A lone tryptophan, set in a helix close to two arginines, marked the site on the target, a SnoaL-like domain protein from Thermaceae. The binder was a nanobody (VHH) of 114 residues. Every structure and binding effect described here was computed, not measured.

Target sequence: MTRARYEAYIRRFNAQDLSVFEEFLWPEVRVLNGTLELLGREAMQAHYARIWRTFRETLEIERWVGDGEGVAVQMRAHFEALRDDPASPFGPVAAGERFEFEGLVLYRVQDGRFTEIRVAYNRFTHTDREGRKRELGIPH

Starting nanobody: QVQLVESGGGLVQAEGSLRLSCLVSGDIGDPYLLGWYRQAPGKQREFVARISNRGIINYADSVRGRFTISKDNSKKTLYLQMGSLQPEDTAVYYCRLLSEEVYWGQGTQVTVSS

The two are predicted to dock like this:
């Protein structure tokens, strides 16, 4: 996995293009994100389709370390609710509320595709419509 | 509720053309991924073509250059223009939508005679 290929993945992810997962995920990919475990590419696609229905999600890569077998990144993710959703994956939300993730992501790579994605949280925060911020705790 | 209804299948001679349509009804949201799959008798269902809500298109190798996928957002319709049809293209063709869930149409039969 080259940096240029990884940045292409991020650009398409940030465009909320579900077809990105067809190109960048191994069919049997395993995703570990806090208490969430997703097994398989279709599970990951469905999960992000649900998130992106309500939220605009934007990933920023602050540091990248990679070779042919893995990628590790220091990542910041921004979520903006585009609509009210009483059943959102982050709990009830109103349009304009925001969430921010800060943490580390480790990818295992085979043949230019992710076989495993592990997410470790440093911080997860919520910002309401009035700009008030709250720490949400670290998923364990 | 989301529904997918395929049409445009039929019997066609080898080297002929057909255009399949898939009418998409209901709230499919954004984002989504639309596609065509096919299943020949005794075989597994296989990917044919897909188009994303951002307009990214992919084809199976077996149809690249002969088939064209497109969509008309105003008519909520997905198309598959099939050209240079061969007997091995004979199958039931299914429309698929991936959003929060996976939806399939009932399929339309395409039969290519030699």
């Amino acid at each position: 996995m080259t940096r240029a290929r990884y940045e292409a993945y991020i650009r398409r992810f940030n465009a909320q293009d579900l077809s990105v997962f067809e190109e960048f995920l191994w069919p049997e990919v395993r995703v570990l994100n806090g208490t969430l475990e997703l097994l398989g590419r279709e599970a990951m696609q469905a999960h992000y389709a649900r998130i992106w229905r309500t939220f605009r999600e934007t990933l920023e890569i602050e540091r990248w370390v990679g070779d042919g077998e893995g990628v590790a990144v220091q990542m910041r993710a921004h979520f903006e609710a585009l609509r009210d959703d009483p059943a959102s994956p982050f709990g009830p939300v109103a349009a304009g509320e925001r969430f921010e993730f800060e943490g580390l992501v480790l990818y295992r790579v085979q043949d230019g595709r992710f076989t495993e994605i592990r997410v470790a949280y440093n911080r997860f925060t919520h910002t309401d419509r009035e700009g008030r911020k709250r720490e949400l705790g670290i998923p364990h | 509720q989301v529904q997918l209804v395929e049409s445009g299948g039929g019997l066609v001679q080898a080297e002929g053309s057909l255009r399949l349509s898939c009418l998409v009804s209901g709230d499919i949201g954004d984002p989504y991924l639309l596609g065509w799959y096919r299943q020949a008798p005794g075989k597994q269902r296989e990917f044919v073509a897909r188009i994303s809500n951002r307009g990214i298109i992919n084809y199976a190798d077996s149809v690249r250059g002969r088939f064209t996928i497109s969509k008309d957002n105003s008519k909520k319709t997905l198309y598959l223009q099939m050209g240079s049809l061969q007997p091995e293209d004979t199958a039931v063709y299914y429309c698929r939508l991936l959003s929060e869930e996976v939806y399939w149409g009932q399929g339309t039969q395409v039969t290519v005679s030699s």

Residues are numbered sequentially along each chain, not by an antibody scheme. In the starting model, the nanobody's CDR1 lay against the tryptophan, target W52, and formed a salt bridge from D27 to target R53. CDR2 met the target between A15 and E22, while CDR3 reached target E42, Q45, R50 and R53. Each mutant was made from the best design so far, called the reference, and compared with it.

## Mutant 1: P31E

Swapping P31 in CDR1 for glutamate gave a much poorer predicted binder. The proline had rested against target L18, A49 and W52, and the mutant could not be placed reliably on the target. A long, charged side chain was probably ill suited to that nonpolar recess.

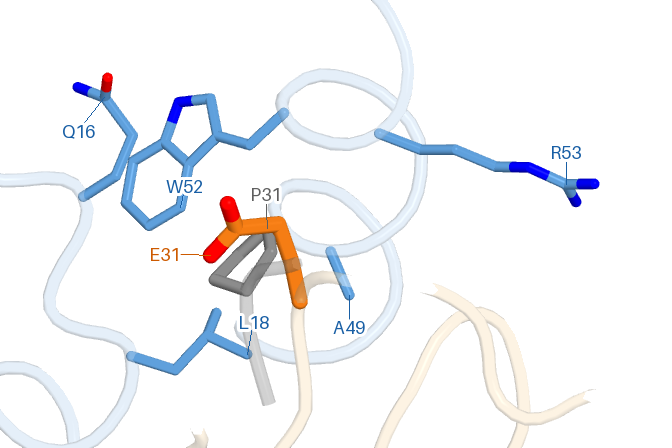
P31E beside target Q16, L18, A49, W52 and R53, with the old side chain gray, the new one orange and the target's residues blue. Each close-up shows one of several predicted models, with close polar atoms joined by dashes; the text goes by what most predictions agree on, which may be fewer bonds.

## Mutant 2: L33F

The CDR1 swap L33F also made a far poorer predicted binder. Leucine had touched target S19, whereas phenylalanine left no trustworthy model of the complex. Both are hydrophobic, so the size and rigidity of the ring were the likelier problem.

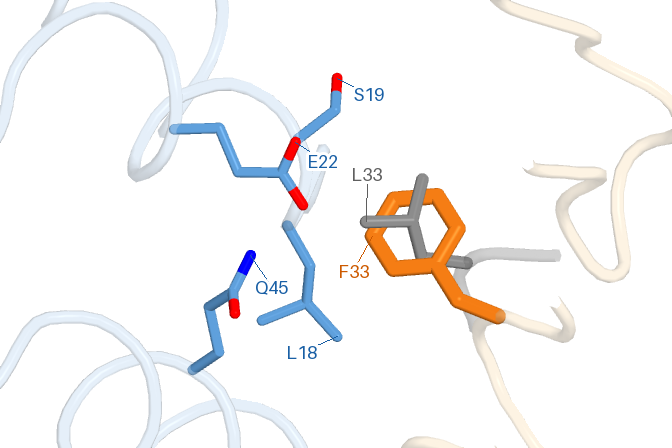
L33F with target L18, S19, E22 and Q45.

## Mutant 3: E100D

With E100D in CDR3, the nanobody was a poorer predicted binder. The glutamate had formed salt bridges with target R50 and R53, and the mutant's position on the target was uncertain. Aspartate keeps the charge but is one methylene shorter, which suggested that reach mattered too.

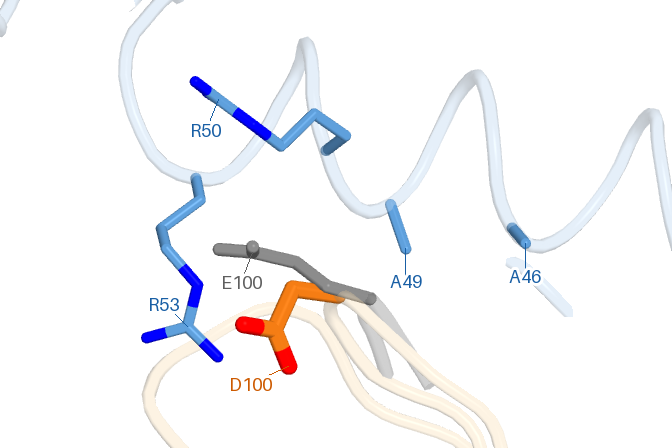
E100D with target A46, A49, R50 and R53.

## Mutant 4: D30Q and E100W

Together, D30Q in CDR1 and E100W in CDR3 produced a much poorer predicted binder. No dependable complex emerged. Binder D30 had only grazed target W52 and R53, while E100 had held two salt bridges that tryptophan cannot make. That loss was a plausible cause, but the swaps were not separated.

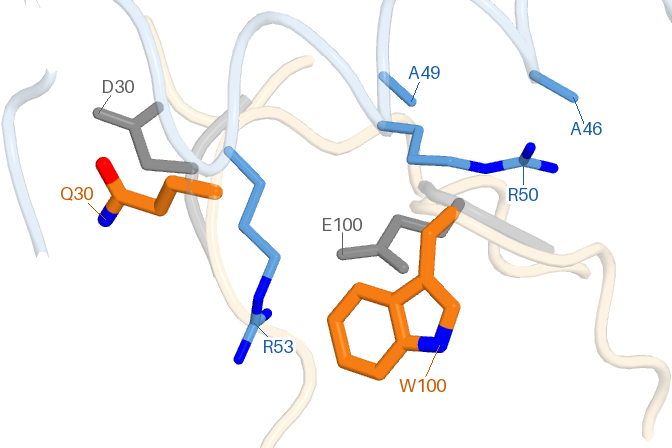
The E100W and D30Q mutant, shown with target A46, A49, R50 and R53.

## Mutant 5: D30N and S52T

A far poorer predicted binder came from pairing D30N with S52T in CDR2. Binder S52 had hydrogen-bonded to target D17, and the mutant had no well-defined binding mode. Threonine retains the hydroxyl but adds a methyl that may have crowded it. The charge lost at position 30 could also have contributed.

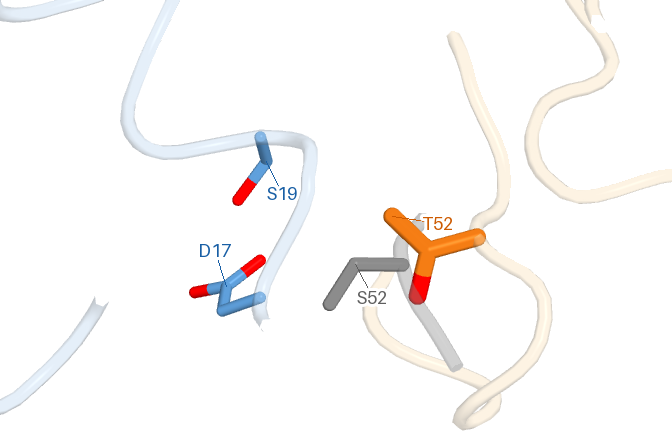
S52T with target D17 and S19.

## Mutant 6: P31L

Leucine in place of binder P31 yielded a poorer predicted binder, though the drop was smaller than with glutamate. The proline's contacts with target L18, A49 and W52 gave way to an uncertain placement. Nonpolar character was evidently not enough, and leucine may simply have been too large.

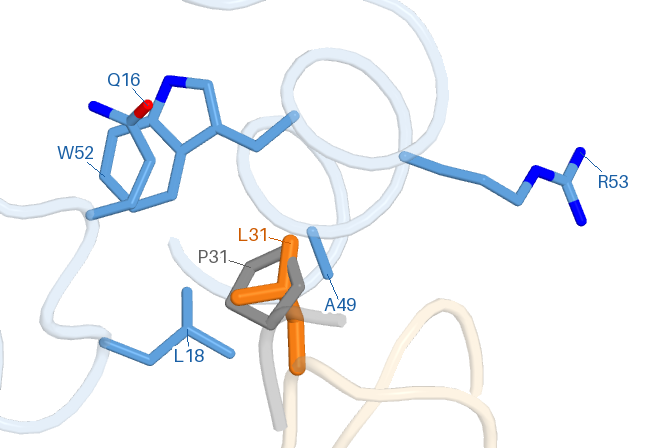
P31L with target Q16, L18, A49, W52 and R53.

## Mutant 7: R50P

The R50P mutant, altered in CDR2, was a much poorer predicted binder. Binder R50 had lain against target E22 and formed a salt bridge with it, and the mutant could not be docked convincingly. Proline removes both the charge and a backbone amide hydrogen, so it may have disturbed the nanobody's own strand as well.

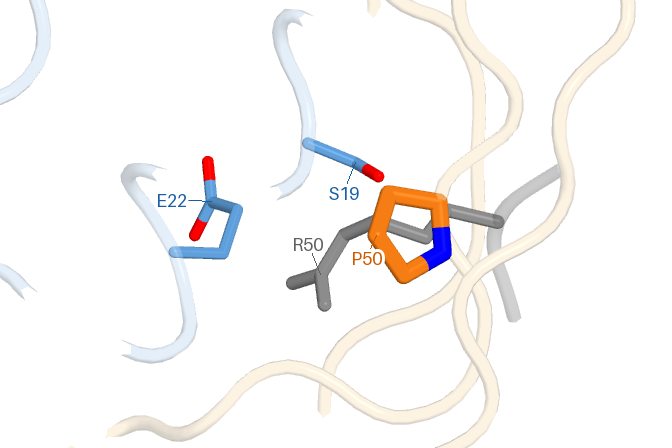
R50P with target S19 and E22.

## Mutant 8: P31S

P31S in CDR1 gave a better predicted binder and became the reference. Like proline, serine touched target W52, but it also hydrogen-bonded to the backbone of target Q16. Elsewhere, binder D30 gained a salt bridge with target R83, and binder N53 gained hydrogen bonds to the backbone of target Q16 and L18.

Taken with the glutamate and leucine results, this suggested that position 31 needed a small side chain. Serine offered a hydrogen bond at little cost in space, and may have let the neighboring loops settle closer.

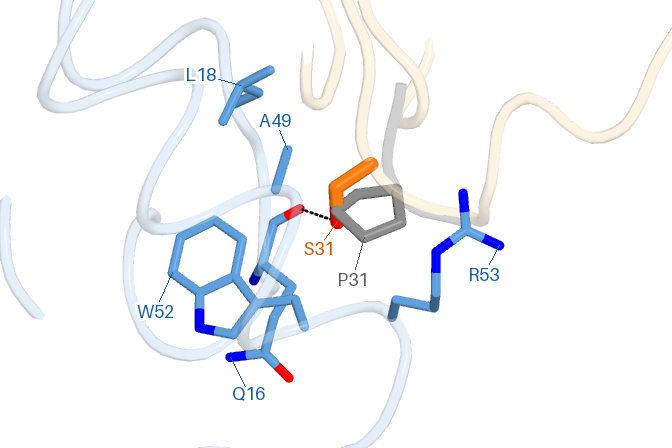
P31S with target Q16, L18, A49, W52 and R53.

## Mutant 9: I56S

Changing I56 in CDR2 to serine made a better predicted binder, and the swap was carried forward with P31S. Isoleucine had only brushed target R12, D17 and S19, whereas serine hydrogen-bonded to D17. A small hydroxyl probably suited this polar patch better than a branched hydrocarbon. The gain came although binder L98 lost touch with target E42, and E100 no longer lay against target R53.

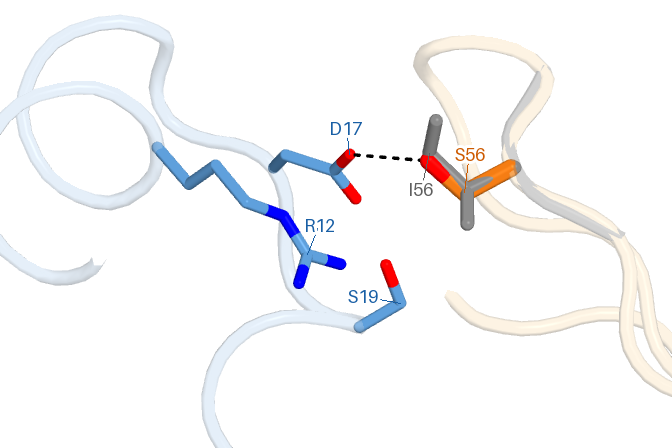
I56S with target R12, D17 and S19.

## Mutant 10: V102H

The CDR3 swap V102H resulted in a far poorer predicted binder. Valine had scarcely reached target E42, and histidine pressed against it. Binder S31 also gained contact with target A49, and E100 with target R53. These contacts did not explain the decline, and showed that touching more of the target was no guarantee of improvement.

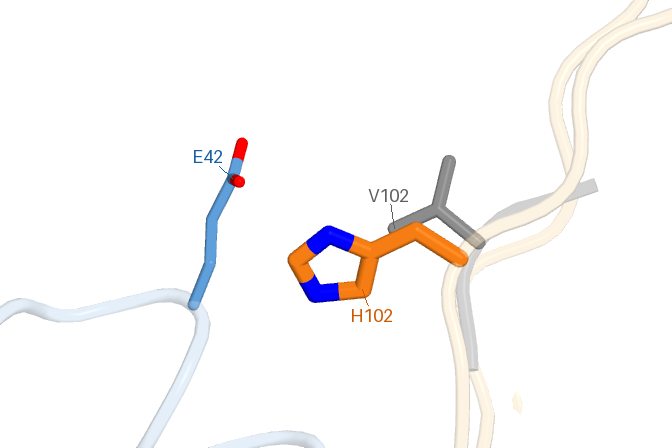
V102H with target E42.

## Mutant 11: D30R

Reversing a CDR1 charge with D30R produced a better predicted binder, which became the new reference. The aspartate's salt bridge with target R83 disappeared, and the arginine sat near that like charge. In exchange, it hydrogen-bonded to the backbone of target W52 and F55 and lay along target R53 and L82.

Backbone carbonyls near the end of a helix are good partners for a guanidinium group. Those bonds and the added packing apparently outweighed the less favorable charge.

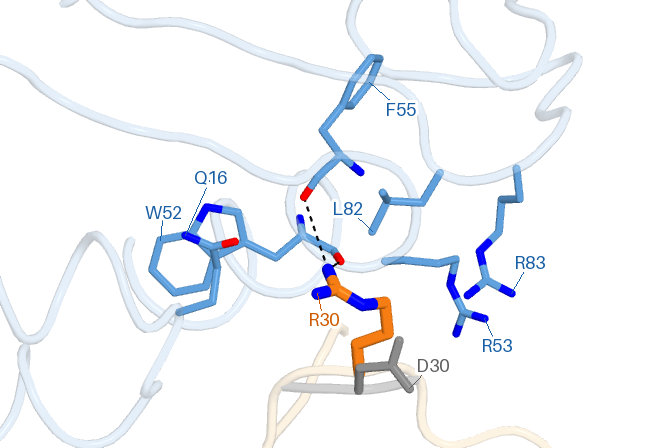
D30R with target Q16, W52, R53, F55, L82 and R83.

## Mutant 12: S52H and S56Y

The CDR2 double mutant S52H and S56Y was a much poorer predicted binder. Both serines had hydrogen-bonded to target D17. Histidine instead leaned on target S19, and tyrosine touched D17 without a hydrogen bond. Binder R30 also lost its hold on target F55 and L82, and L33 parted from target E22. The two rings may have pushed the nanobody out of position, though neither could be blamed alone.

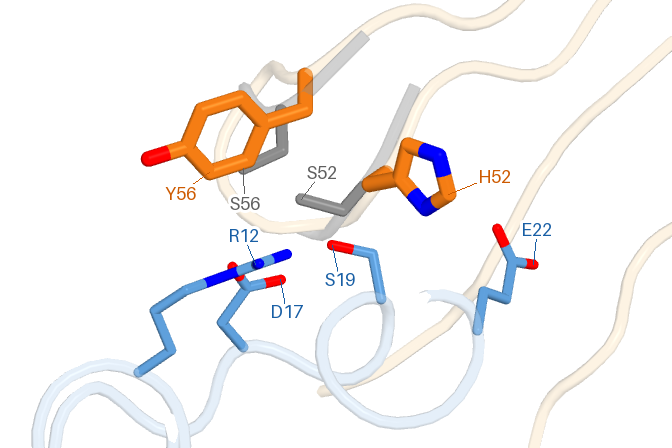
S52H and S56Y with target R12, D17, S19 and E22.

## Mutant 13: R30D and E100R

Combining R30D in CDR1 with E100R in CDR3 gave a far poorer predicted binder. No reliable complex remained, where R30 had bonded to the target backbone and E100 had paired with target R53. The mutant amounted to mutant 9 with E100R added, so the uncertain placement pointed to that swap. An arginine there was probably repelled by target R50 and R53.

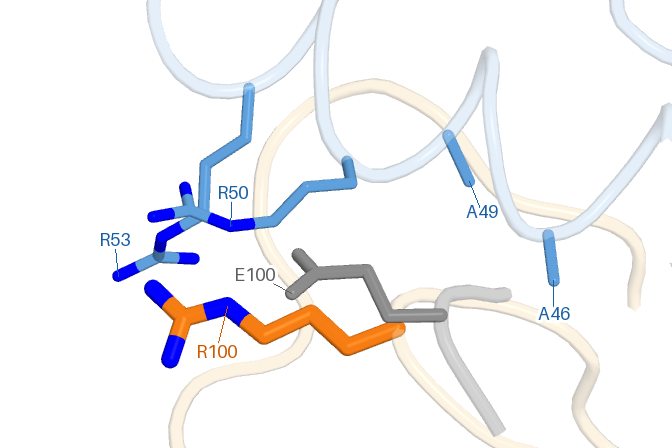
E100R with target A46, A49, R50 and R53.

## Mutant 14: N53K

With N53K in CDR2, the result was a poorer predicted binder. Asparagine had hydrogen-bonded to the backbone of target Q16 and L18, but lysine found no steady partner. Binder L33 lost target E22, and new contacts from R30, S31 and L98 did not compensate. A short amide, able both to donate and to accept hydrogen bonds, seemed to match this stretch of backbone better than a long, flexible amine.

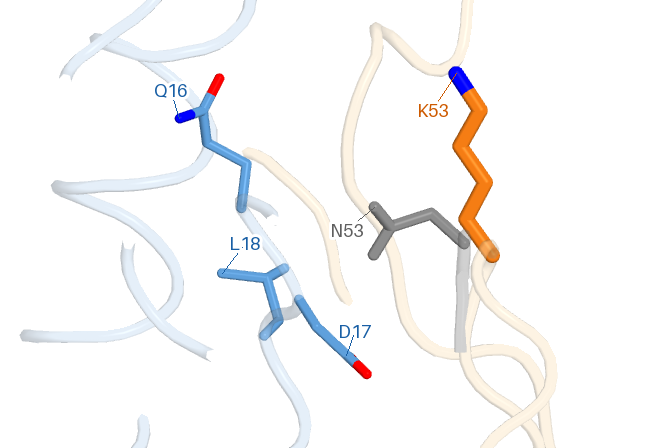
N53K with target Q16, D17 and L18.

## Mutant 15: L98E

The CDR3 swap L98E left an about equally good predicted binder and was not kept. Leucine had rested against target Q45. Glutamate hydrogen-bonded to it but came close to the like charges of target E22 and E42, while binder S31 gained contact with target L18. The gains and the repulsion may have roughly cancelled.

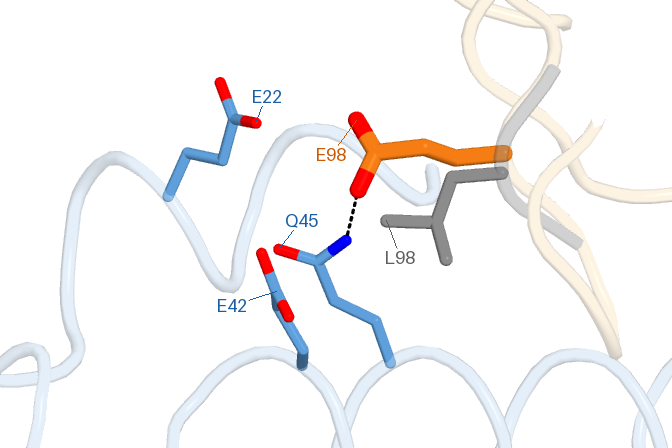
L98E with target E22, E42 and Q45.

## Mutant 16: S52E and S99L

S52E in CDR2, together with S99L in CDR3, made a much poorer predicted binder. The complex could not be modelled with confidence. Glutamate would have put a negative charge beside target D17, the serine's former partner. Leucine added bulk where S99 had just skimmed target Q45, A46 and A49, so either swap could have been responsible.

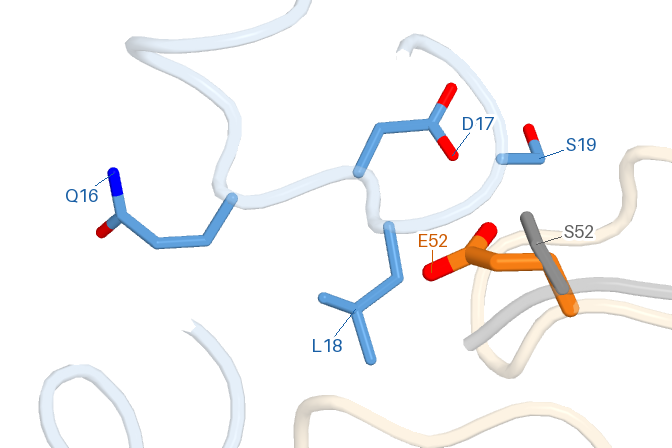
S52E with target Q16, D17, L18 and S19.

## Mutant 17: N58A and L98R

A better predicted binder resulted from N58A in CDR2 and L98R in CDR3, and both swaps entered the reference. Position 58 made no steady target contact before or after. Arginine at 98 kept leucine's contact with target Q45, added one with L18 and formed a salt bridge with E42, although binder S56 lost its hydrogen bond to target D17. A long, positive side chain looked well matched to this acidic patch, but this mutant alone could not apportion the credit.

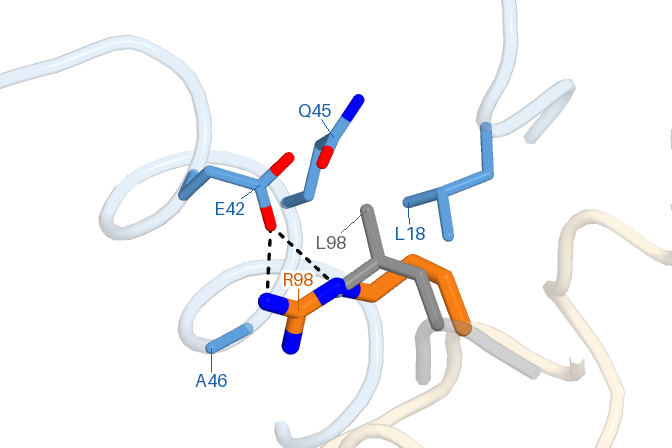
L98R with target L18, E42, Q45 and A46.

## Mutant 18: R98E

Replacing R98 with glutamate, while retaining A58, gave a poorer predicted binder. The salt bridge with target E42 and the packing against L18 and Q45 were exchanged for a hydrogen bond to Q45. Binder E100 gained a salt bridge with target R50 but no longer lay along R53. Since glutamate had earlier matched leucine, the result suggested that arginine accounted for the preceding gain.

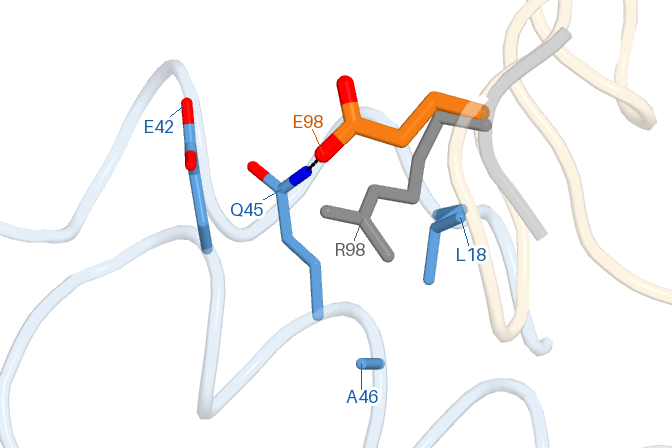
R98E with target L18, E42, Q45 and A46.

## The final design and the site

Mutant 17 was the best design overall. It carried D30R, P31S, I56S, N58A and L98R, and was a far better predicted binder than the starting nanobody, with a confidently modelled interface.

Final nanobody: QVQLVESGGGLVQAEGSLRLSCLVSGDIGRSYLLGWYRQAPGKQREFVARISNRGSIAYADSVRGRFTISKDNSKKTLYLQMGSLQPEDTAVYYCRLRSEEVYWGQGTQVTVSS

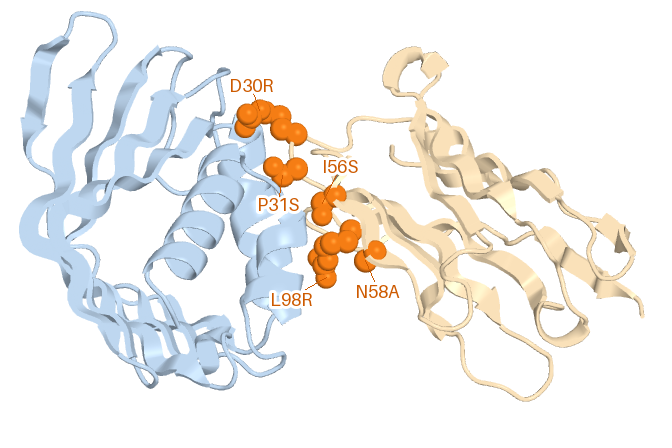
The whole final complex, with the target pale blue, the binder pale orange and the side chains that differ from the start as orange spheres.

The predictions favored a binder that met the target's exposed backbone with hydrogen bonds. Arginine at binder position 30 reached the backbone of target W52 and F55, a small serine at 31 reached that of Q16, and asparagine at 53 reached Q16 and L18. Near target D17 they favored small hydroxyls at 52 and 56, although only the bond from 52 persisted in the final model. Leucine at 33 covered target L18, S19 and E22.

They also favored complementary charges. Binder R50 faced target E22, R96 and R98 faced E42, and D27 and E100 faced R53, with glutamate preferred to the shorter aspartate at 100. D27 and R96 were never varied, so their roles rested on the models alone.

The predictions argued against larger side chains at 31, 33 and 102, proline at 50, lysine at 53, glutamate in place of arginine at 98, and a positive charge at 100. Bulk at 52 and 56 also looked unfavorable, though that evidence came only from double mutants.